The target is bacterial translation initiation factor IF-3.

Target sequence: MNDRIRSPQVRLVGPDGAQIGIVSTQDALRRAQELDLDLVEVAPQASPPVARIMDYGKFKYERDIRQKEARKKQARVEVKEIKFRPKIDPHDYATKKGHVERFLRAGARVKVTIMFRGREMAHTELGRRILDRLVEDLGEMAVVEATPKQDGRNMVMVIAPTKKPPEKGGAS

Starting minibinder sequence: GLEETIFNLDMLLYLIINAKSREDVEFYADVFLETIEQYLENNGYSPELLKALDYFADEIYEHVDYDIPQFEEFYDLLEELHAQ

The two are predicted to dock like this:
Amino acid sequence: MNDRIRSPQVRLVGPDGAQIGIVSTQDALRRAQELDLDLVEVAPQASPPVARIMDYGKFKYERDIRQKEARKKQARVEVKEIKFRPKIDPHDYATKKGHVERFLRAGARVKVTIMFRGREMAHTELGRRILDRLVEDLGEMAVVEATPKQDGRNMVMVIAPTKKPPEKGGAS
Amino acid sequence: GLEETIFNLDMLLYLIINAKSREDVEFYADVFLETIEQYLENNGYSPELLKALDYFADEIYEHVDYDIPQFEEFYDLLEELHAQ
Repeated sequence: MNDRIRSPQVRLVGPDGAQIGIVSTQDALRRAQELDLDLVEVAPQASPPVARIMDYGKFKYERDIRQKEARKKQARVEVKEIKFRPKIDPHDYATKKGHVERFLRAGARVKVTIMFRGREMAHTELGRRILDRLVEDLGEMAVVEATPKQDGRNMVMVIAPTKKPPEKGGAS
Repeated sequence: GLEETIFNLDMLLYLIINAKSREDVEFYADVFLETIEQYLENNGYSPELLKALDYFADEIYEHVDYDIPQFEEFYDLLEELHAQ
């Protein structure tokens, strides 16, 4: 960038993206300074290197914003739901845990719902026990994003893959 | 390195998308593909990735206003390779 460009010549691109042509690096630097902009190598491996006159700080800022928006969009789209009963047998538990593991490996958040029937509402601790076991069994591959919460006849927990950091909300 | 290559590819993609002539689209697309090819030649490549790049090359030359979402998926793949 700027005076760190070592090539004696560059193929110069203007701020609007139009090709200017092959010029001396010093001439390119002068032109960038006259516009109060930067000279940036976009293809340093080319012969001669391709360099553009641009506002590097503005481009980097806008790129950072665009990348943050893409990560938010990806996280929102990938939520899978899996449902358990409070009296799930070990085979059915293992099968459903396997599904949770596949969803987490694919980068999805998983909404885990315990569904209680009427008389089962007297023993919601059984559902909590299943959720606690699932978190223990998943170990380091999962992070709890929403702790278990009773919502009517359902107990709901949200987990996410540990390789995907929780999205910082607007809590600040 | 891969991070610098990805950043350079992002700058070239901006030039492709905003180019006002077919000549400029073709030039920036050529530089874009040469940048990827040189990186892969020095760091390794798969036949599947090379075939995908050939497909993207055909799409770029056919469209002046190339669709940004296709390039974002490609950038995501290159970033994942970097994280290894």

All structures and changes in binding described here were predicted, not measured.

## Candidate 1: position 27

Changing F to H at position 27 made the binder rank far worse than the starting design. In the binder's second helix, F27 had rested against target residues R11, Q19 and V50. Histidine is smaller and more polar, so it probably suited the valine and the carbon portions of the other two side chains less well. The variant could not be placed reliably on the target, leaving its contacts unknown.

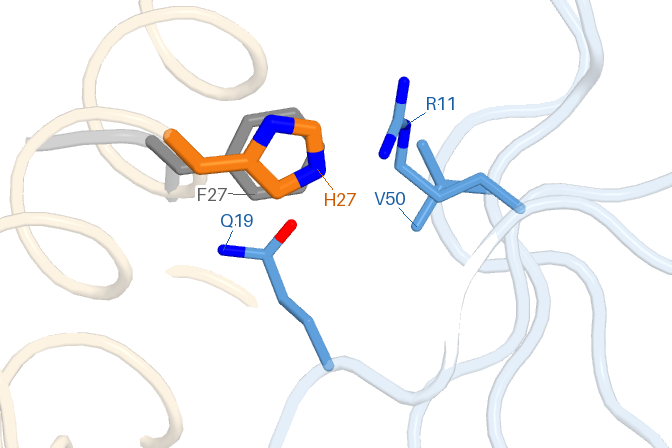
F to H at position 27, overlaid on the earlier pose, with the old side chain gray, the new one orange and target R11, Q19 and V50 blue. Dashes in these pictures mark polar contacts in a single prediction; the discussion ignores those that don't recur across predictions.

## Candidate 2: position 24

With D to M at position 24, the design ranked lower than the start. D24, also in helix 2, had formed a hydrogen bond with the target's Q19. Methionine is a poor hydrogen-bond partner, which may explain the decline, although there was no dependable model of the new complex.

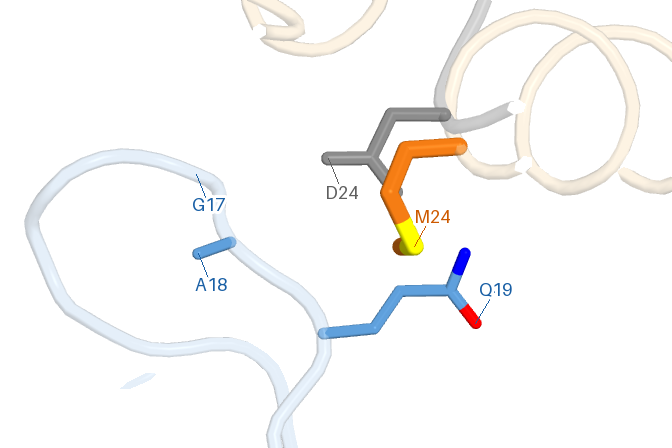
D to M at position 24, overlaid on the earlier pose beside target G17, A18 and Q19.

## Candidate 3: positions 7 and 27

Pairing F to L at position 7 with F to M at position 27 left the ranking about level, so the starting design remained the current lead. In helix 1, L7 still met target F59 and R63 but no longer reached Y56, while M27 kept target R11 and Q19 but lost V50. The binder shifted, bringing its V31 against target V50 and giving up packing at its own D10, L12 and Y14. Smaller nonpolar side chains thus seemed tolerable, perhaps because V31 covered some of the vacated surface.

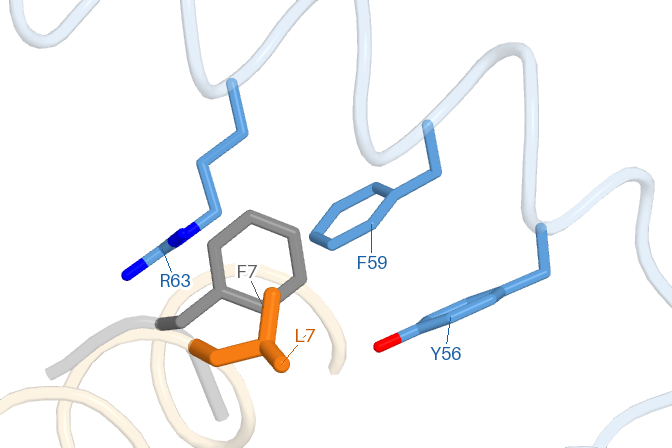
F to L at position 7 near target Y56, F59 and R63, with the old binder overlaid on the new pose.

## Candidate 4: position 18

The substitution of N to E at position 18 ranked higher than the start. N18, in helix 1, had no consistent partner on the target, whereas E18 formed a salt bridge with the target's R52. Glutamate is longer than asparagine and negatively charged, which plausibly supplied both the reach and the attraction for that arginine. This candidate became the current lead.

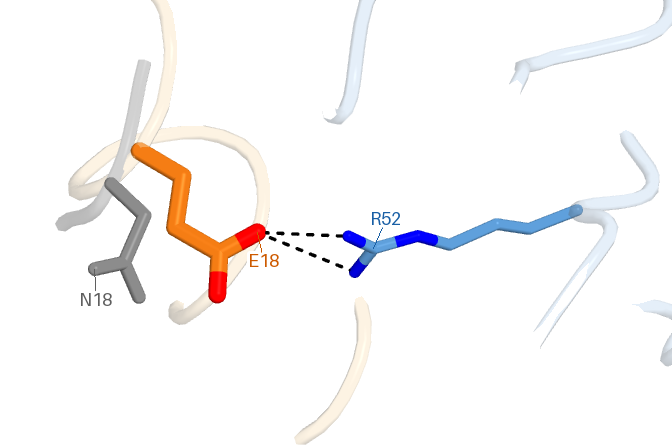
N to E at position 18 beside target R52, with the old binder overlaid on the new pose.

## Candidate 5: positions 7 and 28

Together, F to E at position 7 and Y to F at position 28 ranked better than the current lead. Like the phenylalanine before it, E7 lay against target Y56, F59 and R63, and it added a hydrogen bond to Y56. Glutamate can do both because its polar tip sits on a short carbon stem.

In helix 2, F28 stayed against target V13 and Q19 but, lacking a hydroxyl, lost the hydrogen bond to the backbone of target G17. Packing by the binder's D10 and L12 also dropped away. The new bond may have outweighed these losses, but neither substitution was tested alone. Both were carried forward with E18.

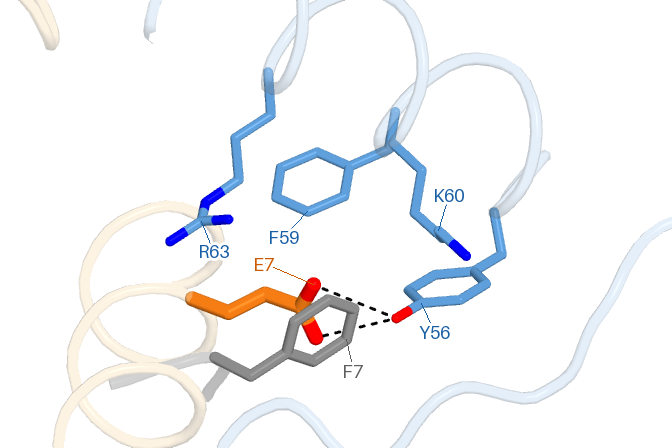
F to E at position 7 among target Y56, F59, K60 and R63.

## Candidate 6: positions 11 and 59

This candidate combined M to Y at position 11 with E to Q at position 59 and ranked far lower than the current lead. M11 in helix 1 had nestled among target V40, V42, M54 and F59, while the binder's E59 in helix 3 had no lasting contact. No trustworthy arrangement emerged for the variant. A rigid, polar-tipped tyrosine may have fitted that hydrophobic patch less well than flexible methionine, though the second substitution could have contributed.

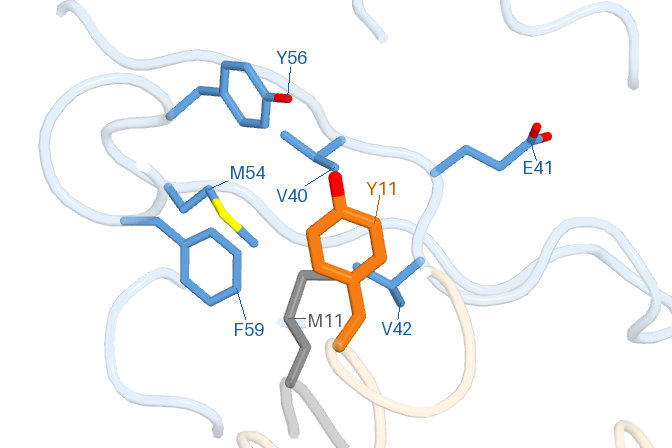
M to Y at position 11 among target V40, E41, V42, M54, Y56 and F59.

## Candidate 7: positions 7 and 8

A far worse ranking followed E to Q at position 7 and N to Y at position 8. In the current lead, E7 hydrogen-bonded to target Y56 and lay along F59 and R63, and its neighbor N8 touched target V42. Glutamine removed a negative charge near an arginine, and tyrosine may have crowded the valine. Either could have mattered, and the variant's placement was too uncertain to show new contacts.

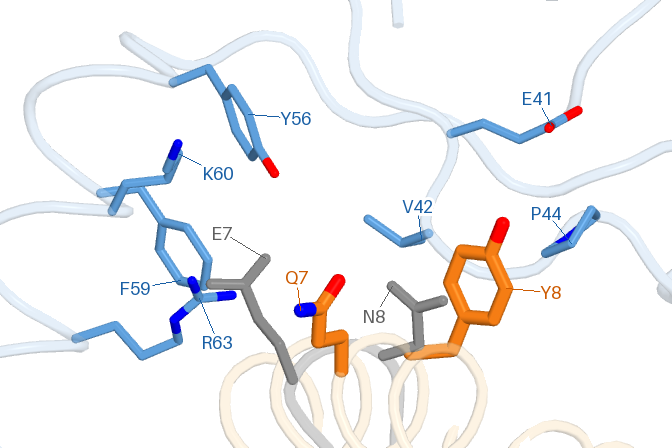
E to Q at position 7 and N to Y at position 8, with target residues including V42, Y56, F59 and R63.

## Candidate 8: positions 12 and 77

With L to Y at position 12 and L to F at position 77, the design ranked far below the current lead. L12 in helix 1 had only grazed target V42 and A43, as had L77 in helix 4 with target R102. Such light contacts hardly explained the drop, and the new complex could not be modelled with confidence. The larger rings may have crowded the interface or disturbed the binder's own helices.

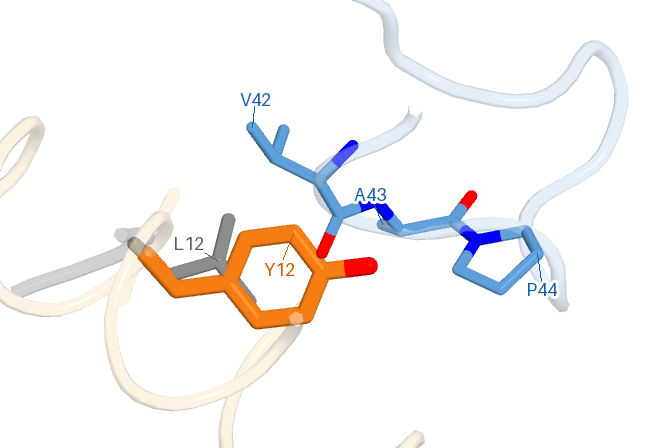
L to Y at position 12, overlaid on the earlier pose near target V42, A43 and P44.

## Candidate 9: position 51

Changing K to E at position 51 left the ranking essentially unchanged, and the current lead was kept. K51 in helix 3 had leaned on target H91 and T95, which E51 merely brushed. Since both a reversed charge and looser contact were tolerated, this position probably contributed little.

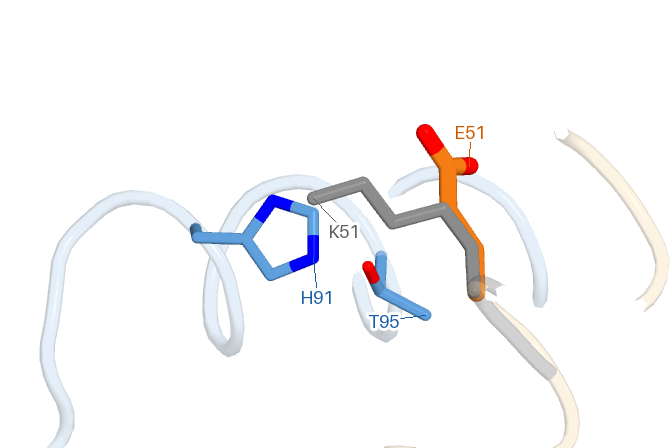
K to E at position 51 near target H91 and T95, with the old binder overlaid on the new pose.

## Candidate 10: positions 14 and 30

The pair Y to I at position 14 and D to E at position 30 ranked higher than the current lead. In helix 1, isoleucine met target F59 as tyrosine had, and position 30 in helix 2 had no regular target partner with either residue.

The differences appeared elsewhere as the binder resettled. Its E7 gained a salt bridge with target R63, its D10 packed against the same arginine, and its Y61 reached target H99. The benefit may have come from this repositioning, which could not be assigned to either substitution alone. Both were retained in the new current lead.

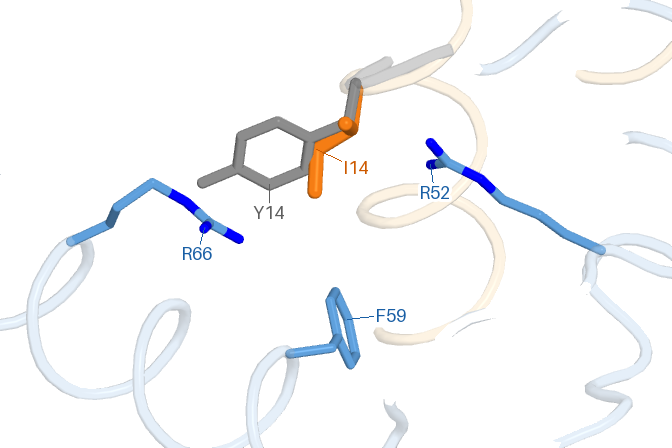
Y to I at position 14 near target R52, F59 and R66, with the old binder overlaid on the new pose.

## Candidate 11: positions 8 and 14

Combining N to V at position 8 with I to M at position 14 ranked far worse than the current lead. V8 scarcely reached target V42, against which N8 had sat, while M14 preserved the contact with target F59. The binder's L15 traded target G17 for V42, and its T35 stopped packing against target Q45. Valine branches close to the backbone and may have fitted poorly despite having a hydrophobic partner, but its effect was not separated from methionine's.

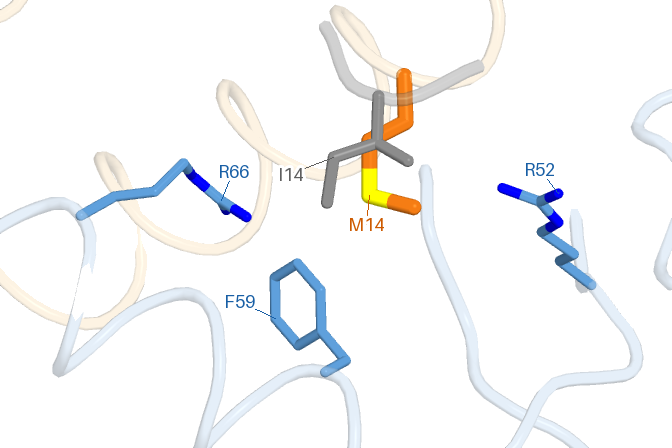
I to M at position 14 beside target R52, F59 and R66.

## Candidate 12: position 76

On its own, D to G at position 76 ranked far lower than the current lead. Neither residue at this helix 4 site held a contact with the target, yet the binder moved. Its Y61 and Y75 left target H99, its Y55 arrived there, and its E62 lost a salt bridge to target K73. Glycine tends to destabilize helices, so it may have weakened the support for those contacts.

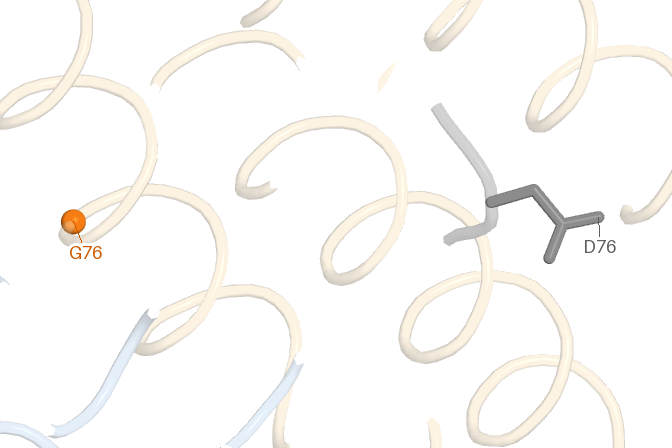
D to G at position 76, with the old binder overlaid on the new pose and no target residue close enough to draw.

## Candidate 13: positions 7 and 31

The candidate carrying E to Y at position 7 and V to L at position 31 ranked worse than the current lead. Y7 still lay against target R63 but lacked glutamate's salt bridge to it, the hydrogen bond to Y56, and the packing with Y56 and F59. In helix 2, V31 had skimmed target A43 and Q45, whereas L31 settled against A43 and V50. The binder also shifted, losing T35's packing with target Q45 and E62's bridge to target K73. Any benefit from leucine apparently fell short of these losses.

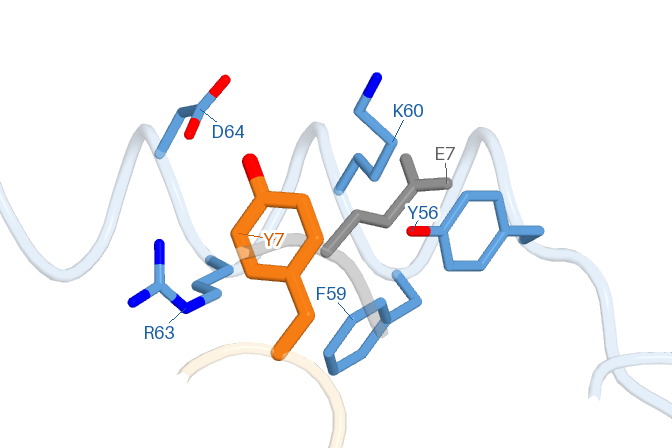
E to Y at position 7 among target Y56, F59, K60, R63 and D64.

## Candidate 14: positions 51 and 78

Making K to E at position 51 along with L to I at position 78 produced a near tie with the current lead, and neither was kept. Position 51 now had no stable target contact with either charge, and I78 in helix 4 lost leucine's faint touch on target R102. The binder's E62 lost its bridge to target K73, but its E79 gained one to target R105 and its L12 met target V42. These changes may have roughly cancelled.

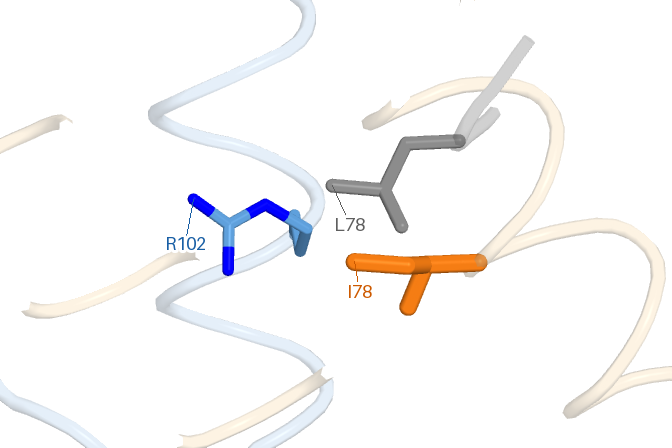
L to I at position 78 beside target R102.

## Candidate 15: position 14

After I to D at position 14, the design ranked about the same as the current lead, which stayed in place. Isoleucine's packing against target F59 gave way to a salt bridge from aspartate to target R66. The binder's L15 also reached target V13 and its Y61 hydrogen-bonded to the backbone of target E81, while its E7 lost the bridge to target R63. With both a ring and an arginine nearby, position 14 appeared able to use either chemistry.

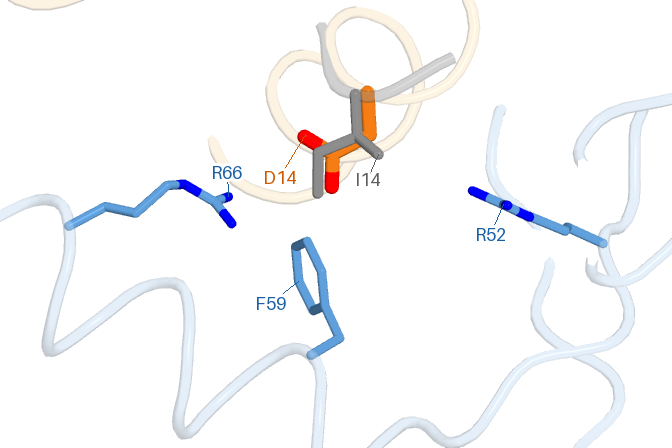
I to D at position 14 beside target R52, F59 and R66.

## Candidate 16: position 79

The substitution of E to Q at position 79 ranked lower than the current lead. E79 in helix 4 had sat near the target's like-charged E101, and Q79 had no persistent contact. Removing a repulsion would ordinarily be expected to help, so the local chemistry did not explain the result. The cost may have come from an accompanying shift, which broke the binder's E7 and E62 salt bridges and parted its Y61 from target H99.

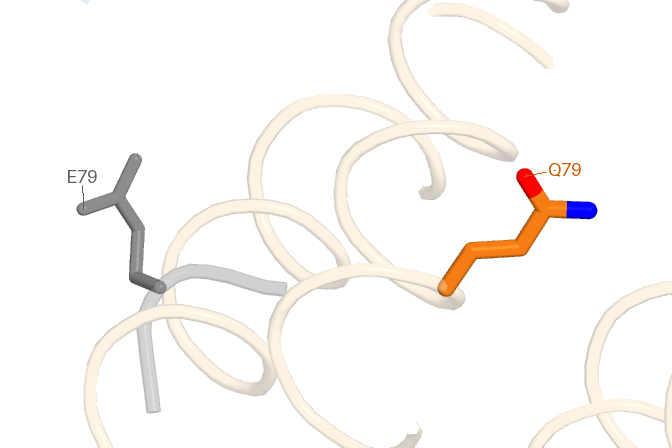
E to Q at position 79, with the old binder overlaid on the new pose and no target residue near enough to show.

## Candidate 17: positions 10 and 72

With D to P at position 10 and E to K at position 72, the binder ranked far worse than the current lead. D10 had rested against target F59 and R63 and formed salt bridges with R63 and R66. P10 kept only a glancing contact with F59, and the binder's E7 lost its packing too. In helix 4, E72 had hydrogen-bonded to target H91 near the like-charged D92, whereas K72 simply leaned on H91. Proline removes the charge and disrupts helices, making it the likelier cause, though it was not tested alone.

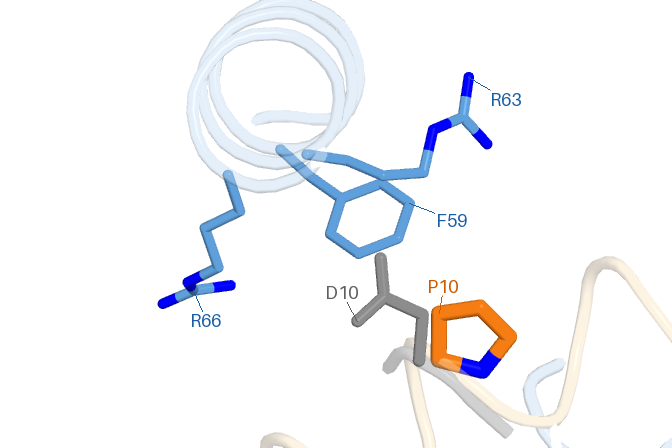
D to P at position 10 beside target F59, R63 and R66.

## Candidate 18: position 54

The ranking held roughly steady with D to G at position 54, which was not adopted. Neither residue at this helix 3 site engaged the target consistently, although the binder shifted and its Y75 left target H99. Compared with position 76, this suggested that the cost of a helical glycine depended on where it sat.

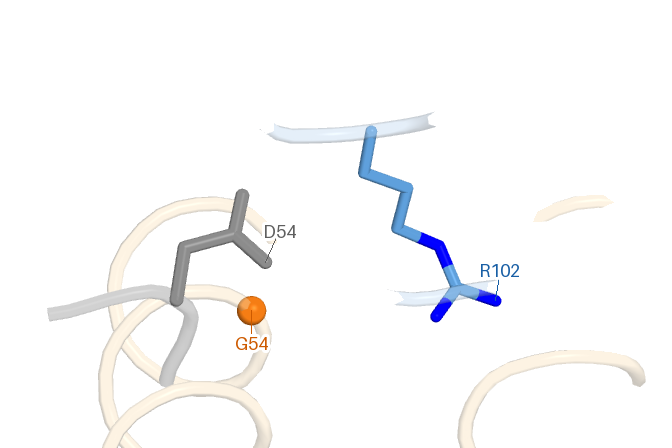
D to G at position 54 near target R102.

## The overall result

Candidate 10 was the best design and ranked far higher than the start, with a confidently predicted interface. It carried F to E at position 7, Y to I at position 14, N to E at position 18, Y to F at position 28 and D to E at position 30.

Final sequence: GLEETIENLDMLLILIIEAKSREDVEFFAEVFLETIEQYLENNGYSPELLKALDYFADEIYEHVDYDIPQFEEFYDLLEELHAQ

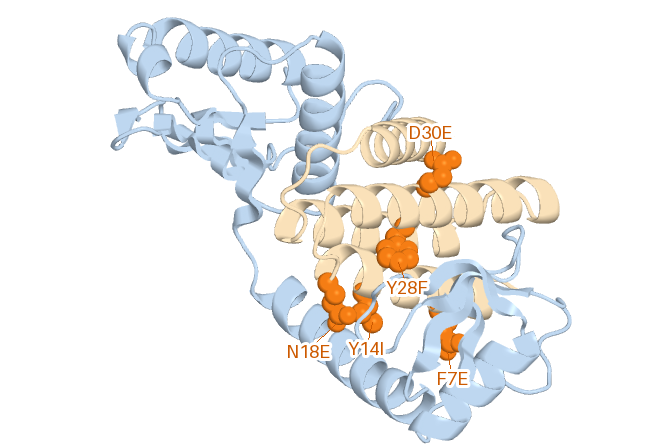
The final complex, with the target pale blue, the binder pale orange and side chains that differ from the start shown as orange spheres.

## What this target wants

The predictions favored a first helix with acidic side chains around a hydrophobic center. Binder E3, E7 and D10 paired with target R63, D10 also with R66, and E18 with R52, the one gain traced to a single substitution. Between them, the binder's flexible M11 sat against target V40, V42, M54 and F59, while position 14 accepted isoleucine or aspartate.

In helix 2, the models favored a hydrogen-bond partner for target Q19 at position 24 and nonpolar side chains at 27 and 28, facing target V50 and V13. Helices 3 and 4 extended the interface, with the binder's aromatic Y61 and Y75 on target H99 and its acidic D58 and E62 paired with target R102 and K73.

The rankings argued against histidine at binder position 27, methionine at 24, glycine at 76 and glutamine at 79. Less certainly, because they came in paired substitutions, they also disfavored proline at 10, valine at 8, glutamine at 7, and tyrosine at 7, 8, 11 or 12.